Researcher: How can a small protein satisfy a site that mixes greasy side chains, strand backbones needing hydrogen bonds, and charged residues? The target is an ABC transporter ATP-binding protein from Paenibacillus.

Its sequence is: MGALLTCSNLGKRYGSTEAVRNLELHLEENTIYGLLGPNGAGKTTLLNMMTGGAFPDYGSIQISGATLKRGETPRGICYVREKNLFFGGAKVIEVLRLASAFHENWNWYYAQSLLKTFKLNPDQKIRQLSRGMESLVGNIIGLASRAPITVF

The starting minibinder, of 67 residues, is: MISLKEILKEIKKAIKKKKKKKKFKVYYIDDNETAIFPLDGKDADKVYKLLGEPPDDEKRIYILNLN

Co-folded model of the target and the binder:
Amino acid sequence: MGALLTCSNLGKRYGSTEAVRNLELHLEENTIYGLLGPNGAGKTTLLNMMTGGAFPDYGSIQISGATLKRGETPRGICYVREKNLFFGGAKVIEVLRLASAFHENWNWYYAQSLLKTFKLNPDQKIRQLSRGMESLVGNIIGLASRAPITVF
Amino acid sequence: MISLKEILKEIKKAIKKKKKKKKFKVYYIDDNETAIFPLDGKDADKVYKLLGEPPDDEKRIYILNLN
């Protein structure tokens, strides 16, 4: 049974606050996990470290057996943030094209199928979408990325 | 069509009930404020129905930010 996310003795401090302290975490493949907690606490800090927004003060993070290293863009994770504002002047297809460049397992067939299912016009600009339709673009990115770890 | 947000609300409510029964492994990320835990088969099925199951040869996890 393989772990896709492993945190070993993981820690991160911001000033006097230790946001993550000596965390031992093993998330197994082919499993759906719930992540529950307030924003601005250990949850946000862990997600930032997994996505390269912050680096641990001590300990390690492995994604698909690869240890995250300082200065390297983490691979194997896609985080669909609720408040990821896409550039409003970009077309839907341009946003997807940019996203595909960050995800080596990206599946264009699946992305195009989801566009049809959600009735999203690939030539429409982000600013022309309703808030609900803009959120669907984020979900398409998460699904089509085929990242080993996808956060929704 | 039920949105992912509504499914997450249902899962969050169900998790509150399960916490009282103490039937699943929970990882605490900080001092009992933030937790990560596997969904049981019933809740997982709801998520897979919405998102699609990955192929058997694709090793993948979904993490649902339940807030």

Modeller: Every structure and binding outcome here is a computer prediction, with nothing measured. Initially, the binder's second and third strands pair with target residues 30 to 36, and the third also pairs with target residues 148 to 152. Each step alters the parent sequence, meaning the best binder so far.

Researcher: What does p.Leu51Met/p.Arg60Tyr do?

Modeller: Binding is about as likely, by the model, and the parent sequence stays. Binder Met51 keeps leucine's packing against target Leu143 and Phe152. Binder Tyr60 loses arginine's hydrogen bonds to target Gly142, Leu143, Ala147 and Thr150, but retains backbone pairing with target Asn30, which may matter more.

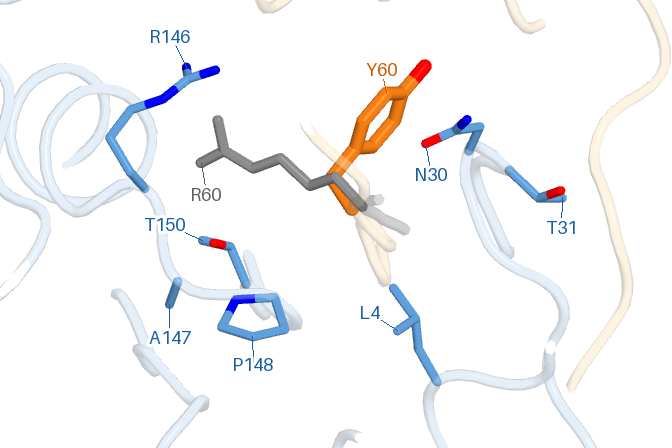
The p.Arg60Tyr site near target Asn30 and Arg146, with the old side chain gray, the new orange and target residues blue. In every panel, a dashed line is a polar contact in that particular model; a bond that most other predictions lack is treated as absent in the text.

Researcher: And p.Asp31Ile/p.Tyr48Glu/p.Asn67Val?

Modeller: The model makes this far less likely to bind, and offers no reliable pose. Isoleucine cannot keep binder Asp31's salt bridge to target Arg21, and glutamate brings charge where binder Tyr48 covers target Ile32. Either could be costly, whereas binder Asn67 has little contact to lose.

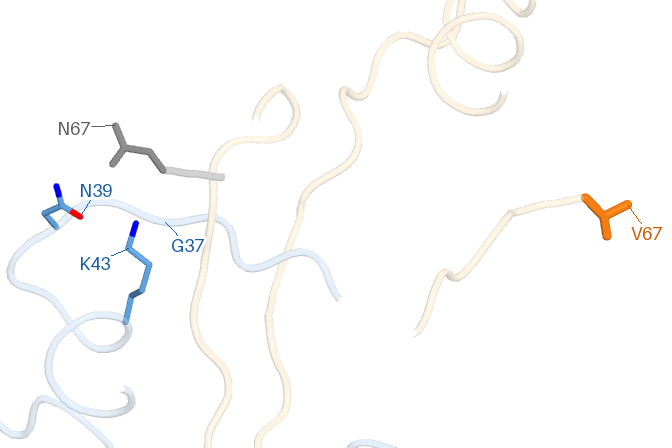
The p.Asn67Val substitution laid onto the earlier pose, beside target Gly37, Asn39 and Lys43.

Researcher: What about p.Ile61Leu/p.Leu64Gln, in the third strand?

Modeller: Predicted binding is far less likely, with no dependable placement. Binder Leu64 normally lies against target Ile32 and Phe152, greasy neighbours that probably suit a polar amide poorly. Binder Leu61 also changes the shape facing target Leu4, Leu27 and Tyr33, so the effects are inseparable.

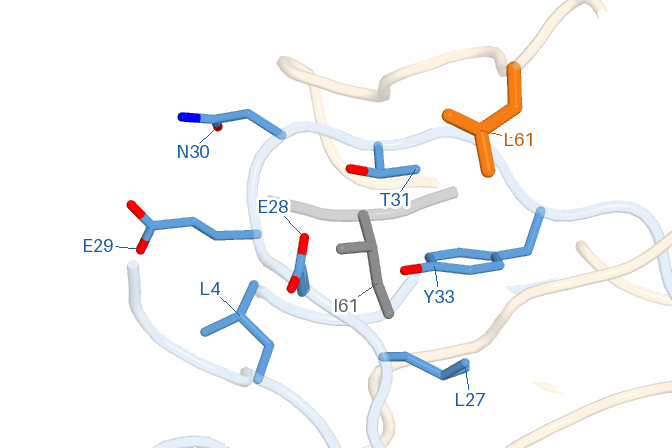
The p.Ile61Leu substitution laid onto the earlier pose, among target Leu4, Leu27 and Tyr33.

Researcher: How does p.Tyr27Val/p.Glu33Gly fare?

Modeller: It is more likely to bind, by the model, and becomes the parent sequence. Binder Val27 rests against target Tyr33, replacing tyrosine's contacts with target Leu25, His26 and Leu27. Binder Gly33 largely releases target Pro38. Nearby, binder Tyr28 takes over target Leu23 from binder Ile29, and binder Ile36 reaches target Leu25. Smaller side chains may let these strands settle better, though neither substitution is isolated.

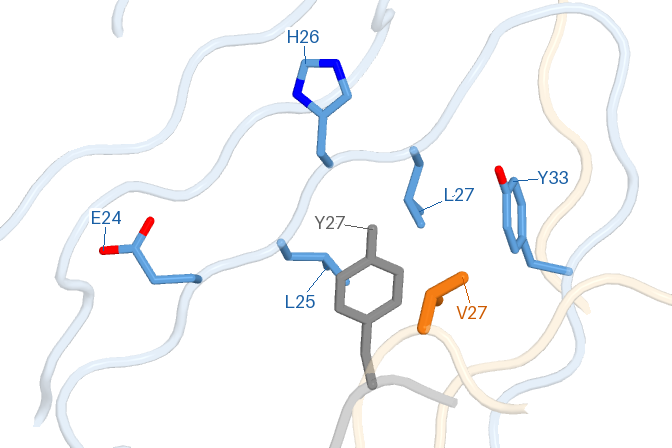
The p.Tyr27Val site with target Leu25, His26, Leu27 and Tyr33.

Researcher: What comes of p.Leu8Lys/p.Ile61Val/p.Asn65Asp?

Modeller: The model rates binding more likely, and all three carry forward into the parent sequence. Binder Lys8 hydrogen-bonds to the backbone of target Phe152, where leucine has no stable contact. Binder Asp65 turns a hydrogen bond with target Lys43 into a salt bridge. Binder Val61 preserves the strand pairing and packing against target Leu4, Leu27 and Tyr33, and reaches target Ile149. The polar additions plausibly help, but credit belongs to the set.

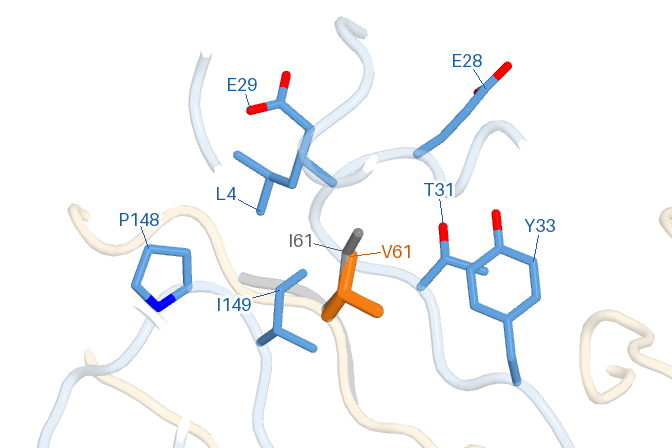
The p.Ile61Val site with target Leu4, Tyr33 and Ile149.

Researcher: And p.Glu58Asn/p.Lys59Phe/p.Tyr62Ile?

Modeller: That is far less likely to bind, by the model, and docks differently. Salt bridges from binder Glu58 to target Arg146 and binder Lys59 to target Glu29 disappear. Binder residue 62 leaves target Ile32, Leu143 and Phe152 for target Leu27, Leu35 and Val151, suggesting that the original side chains help position the strand.

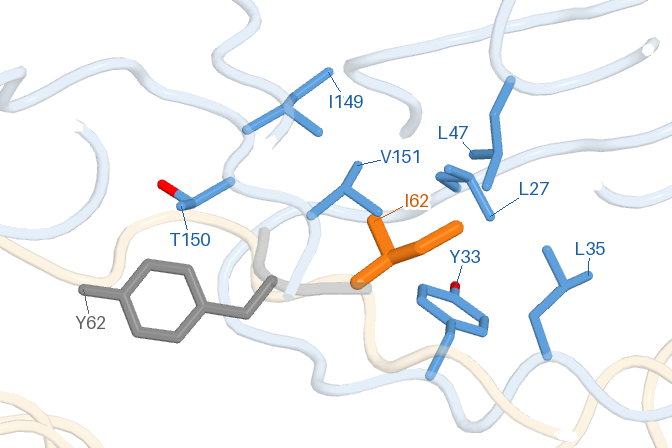
The p.Tyr62Ile site with target Leu27, Leu35 and Val151.

Researcher: What if the step is p.Glu58Asn/p.Lys59Phe/p.Asn67Gly?

Modeller: Binding is predicted to be less likely. The same salt bridges vanish, although binder Phe59 still touches target Leu4. Binder Gly67 bonds to target Gly37 but lacks asparagine's hydrogen bond to target Lys43. Losing these polar partnerships probably contributes.

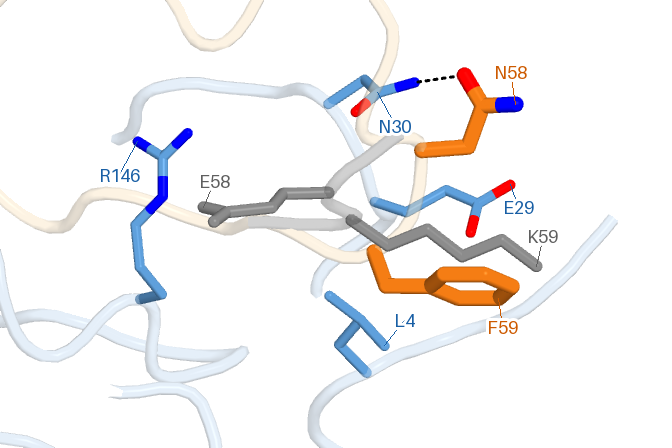
The p.Glu58Asn/p.Lys59Phe sites with target Leu4, Glu29 and Arg146.

Researcher: How about p.Val47Ala/p.Ile63Val/p.Leu64Glu?

Modeller: By the model, it is far less likely to bind, and its pose is uncertain. Binder residue 47 shrinks beside target Ile32, as does binder residue 63 beside target Leu27, Leu35 and Val151. Binder Glu64 would bury a charge against target Ile32 and Phe152, echoing the possible mismatch with glutamine.

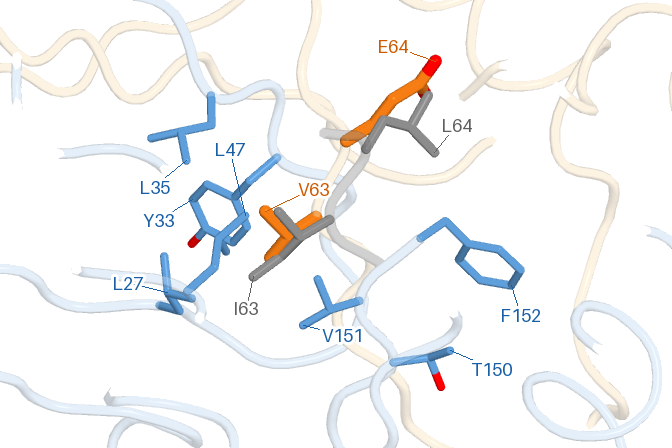
The p.Ile63Val/p.Leu64Glu sites with target Leu35, Val151 and Phe152.

Researcher: What follows from p.Tyr48Phe/p.Lys59Tyr/p.Val61Ala?

Modeller: A design far less likely to bind, in the prediction, and differently placed. Binder Phe48 moves from target Ile32 to Leu36, and binder Tyr59 leaves target Glu29 for Gly37 and Pro38. Binder Ala61 loses valine's packing and backbone pairing, perhaps because alanine fills less space and favors strands less.

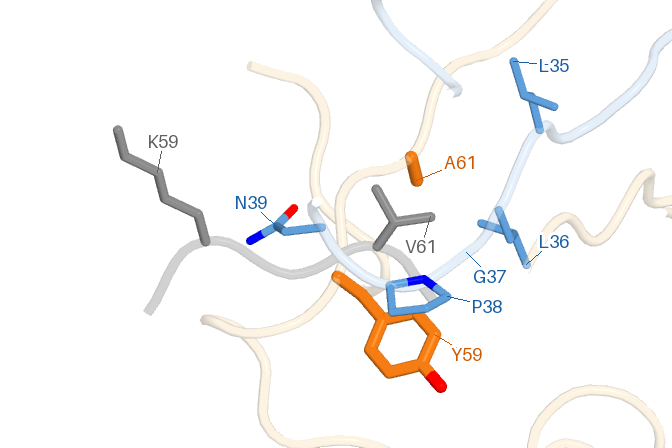
The p.Lys59Tyr/p.Val61Ala sites near target Leu36, Gly37 and Pro38, with the parent binder overlaid.

Researcher: And p.Ala35Val/p.Val61Ala/p.Tyr62Ile?

Modeller: Modelled binding becomes far less likely, without a trustworthy pose. All three binder positions normally pair with target backbone. Trimming binder Val61 and Tyr62 probably weakens packing on both faces of their strand, while the effect of added bulk opposite target Leu36 is unclear.

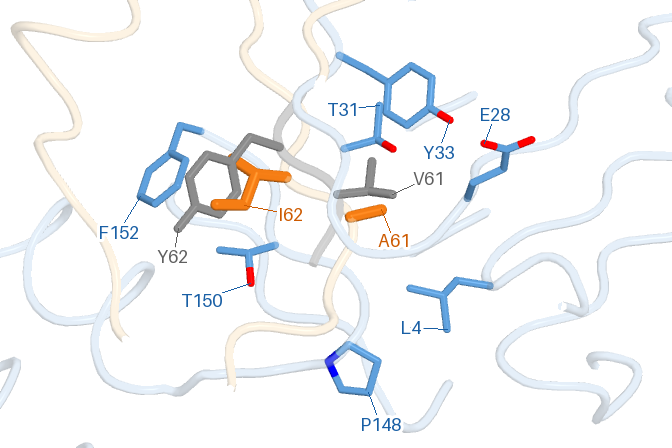
The p.Val61Ala/p.Tyr62Ile sites with target Leu4, Tyr33 and Phe152.

Researcher: Where does p.Lys17Glu/p.Phe37Ala/p.Val61Ala land?

Modeller: Far less likely to bind, says the model, which cannot place it reliably. Binder Lys17 has no lasting target contact, but binder Phe37 covers target Gly34 and Leu36. Removing that ring while shortening binder Val61 probably strips too much hydrophobic surface from the paired strands.

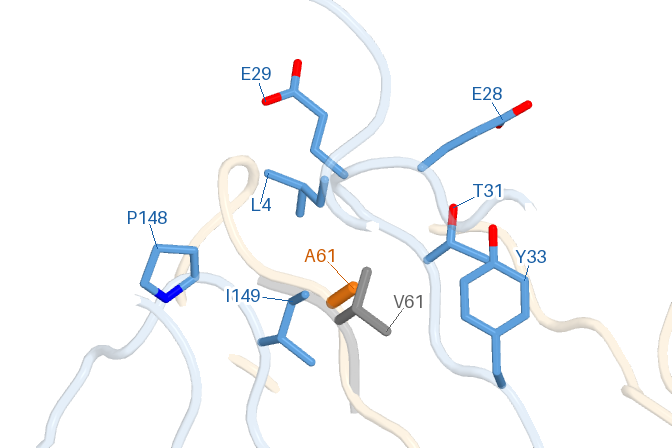
The p.Val61Ala site with target Leu4, Tyr33 and Ile149.

Researcher: What of p.Thr34His/p.Leu39Gln/p.Val47Ile?

Modeller: Binding is computed to be far less likely, with no clear arrangement. Histidine may crowd the spot where binder Thr34 bonds to the backbone of target Lys43. Glutamine adds polarity where binder Leu39 meets target Ile32 and Tyr33, and binder Ile47 adds bulk beside that same Ile32.

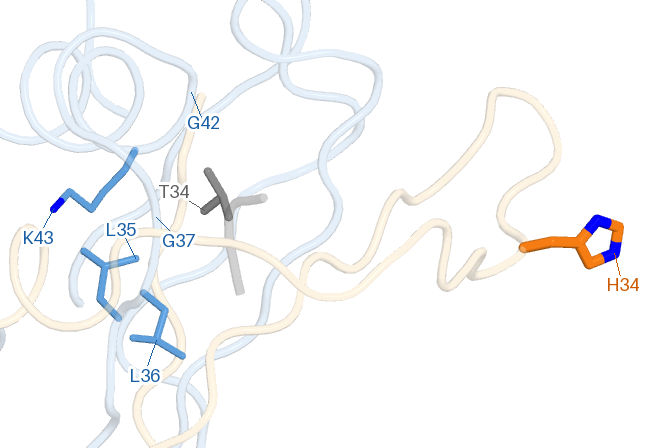
The p.Thr34His substitution laid onto the earlier pose, near target Gly42 and Lys43.

Researcher: How does p.Val27Tyr/p.Tyr62Ser compare?

Modeller: It is less likely to bind, by the model. Restored binder Tyr27 leaves target Tyr33 and regains its bond to the backbone of target His26. Binder Ser62 keeps the strand pairing and still touches target Ile32 and Phe152, but no longer reaches target Leu143. The ring at 62 therefore seems unnecessary for pairing, though its coverage may help.

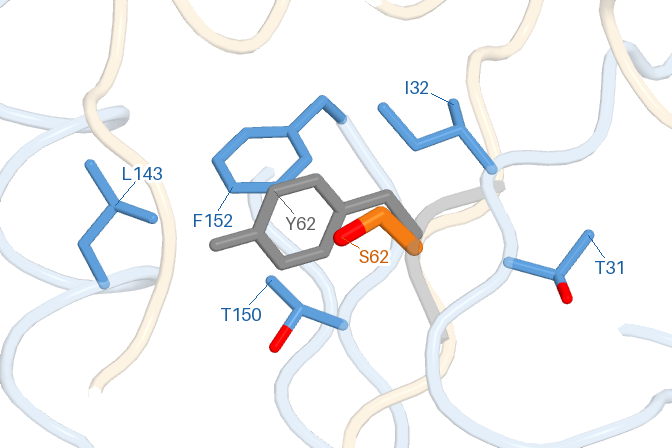
The p.Tyr62Ser site with target Ile32, Leu143 and Phe152.

Researcher: And p.Ile36Val/p.Leu39Phe/p.Gly52Phe?

Modeller: The model finds binding far less likely, in another pose where none of these residues holds a target contact. Binder residue 36 loses target Leu25, Tyr33 and Leu35, and binder residue 39 loses its pairing with target Ile32. All the replacements are hydrophobic, so shape may be the difficulty.

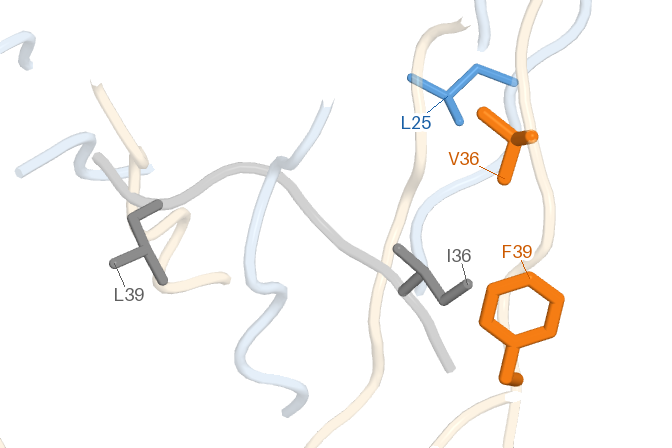
The p.Ile36Val/p.Leu39Phe sites and target Leu25, with the parent binder overlaid.

Researcher: What happens with p.Gly52Ala/p.Lys59Phe?

Modeller: It comes out far less likely to bind in the model, and the pose shifts. Binder Phe59 loses target Leu4 and Glu29, while binder Ala52 has no stable partner. Phe59 also appears in a milder setback, so loop flexibility at binder Gly52 may matter, although its faint contacts cannot establish that.

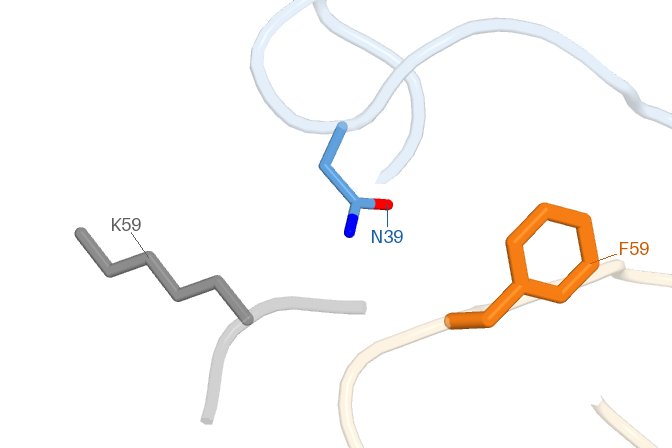
The p.Lys59Phe site and target Asn39, with the parent binder overlaid.

Researcher: And p.Lys8Leu/p.Leu39Lys?

Modeller: By the model, binding is far less likely, and the binder sits differently. Binder Leu8 gives up the bond to target Phe152, and binder Lys39 loses target Ile32 and Tyr33. Earlier designs hold their pose with Leu8, so suspicion falls more on the charge at 39.

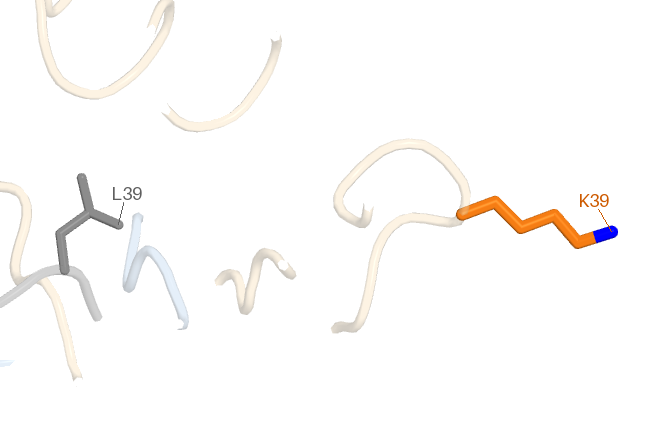
The p.Leu39Lys site, with the parent binder overlaid.

Researcher: What does p.Tyr62Ile/p.Asn67Gly give?

Modeller: A binder predicted far less likely to bind, with no settled pose. It lacks the ring against target Ile32, Leu143 and Phe152, and the amide that bonds to target Lys43. Binder Gly67 is compatible with the pose in an earlier step, which points tentatively to Ile62.

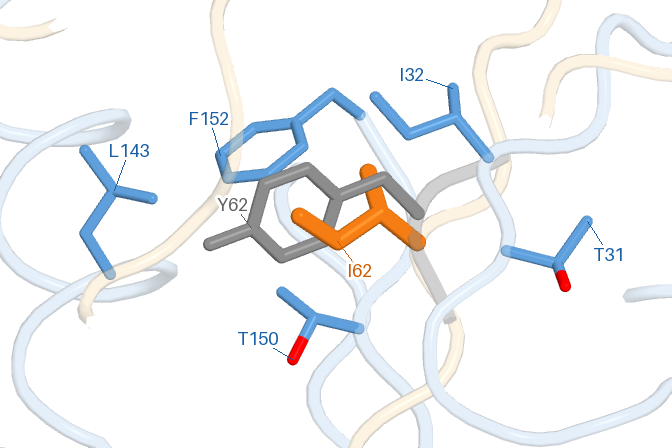
The p.Tyr62Ile site with target Ile32, Leu143 and Phe152.

Researcher: How about p.Tyr48Ser/p.Tyr62Val/p.Asn67Leu?

Modeller: This is less likely to bind, by the model. Binder Ser48 only grazes target Ile32, binder Val62 loses target Leu143, and binder Leu67 trades hydrogen bonds for packing against target Gly37 and Pro38. Valine keeps the strand paired, so branching near the backbone cannot alone explain the Ile62 results.

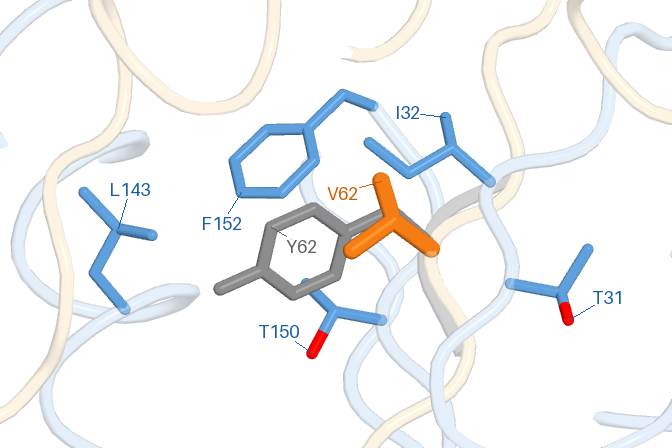
The p.Tyr62Val site with target Ile32, Leu143 and Phe152.

Researcher: And p.Lys5Arg/p.Glu53Tyr?

Modeller: The prediction makes binding far less likely and leaves the pose unresolved. Binder Lys5 merely brushes target Glu82, as binder Glu53 does target Tyr110, so the contacts do not explain this result.

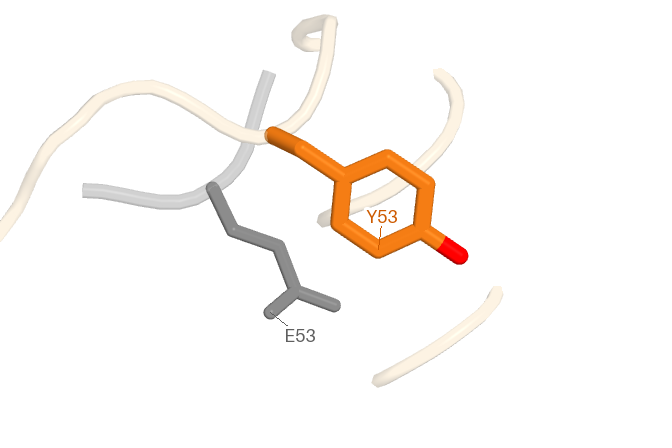
The binder's p.Glu53Tyr site in close-up.

Researcher: Which design is best overall?

Modeller: The one carrying p.Leu8Lys/p.Tyr27Val/p.Glu33Gly/p.Ile61Val/p.Asn65Asp, which the model rates far more likely to bind than the start.

Its sequence is: MISLKEIKKEIKKAIKKKKKKKKFKVVYIDDNGTAIFPLDGKDADKVYKLLGEPPDDEKRVYILDLN

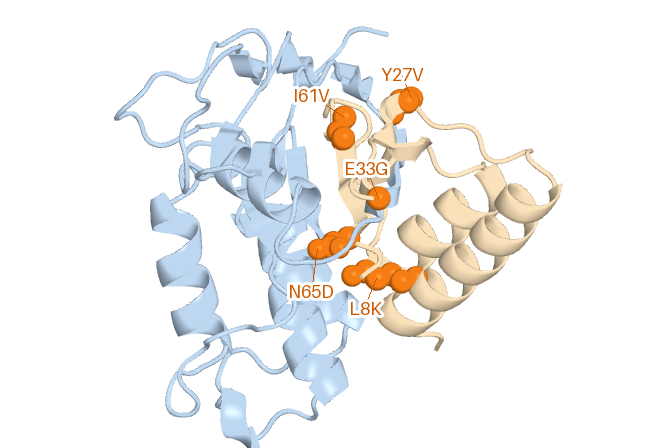
The whole final complex, with the target pale blue, the binder pale orange and side chains differing from the start as orange spheres.

Researcher: So what does this target want from a binder?

Modeller: The predictions favor backbone pairing through binder residues 35 to 39 and 60 to 66, supported by well-fitted hydrophobic side chains. On the binder, that means Ile36, Phe37 and Leu39, valine or isoleucine at 61, and Tyr62, Ile63 and Leu64, with compact Val27 and Gly33 nearby.

Around that core, they favor complementary charges: binder Glu58, Lys59 and Asp65 facing target Arg146, Glu29 and Lys43 respectively, plus binder Lys8 reaching the backbone of target Phe152. They disfavor binders with polar side chains at 39 or 64, phenylalanine at 39, alanine at 61, isoleucine at 62, aromatics at 59 or replacements for Gly52. Each preference is inferred from combined substitutions, so its individual weight remains uncertain.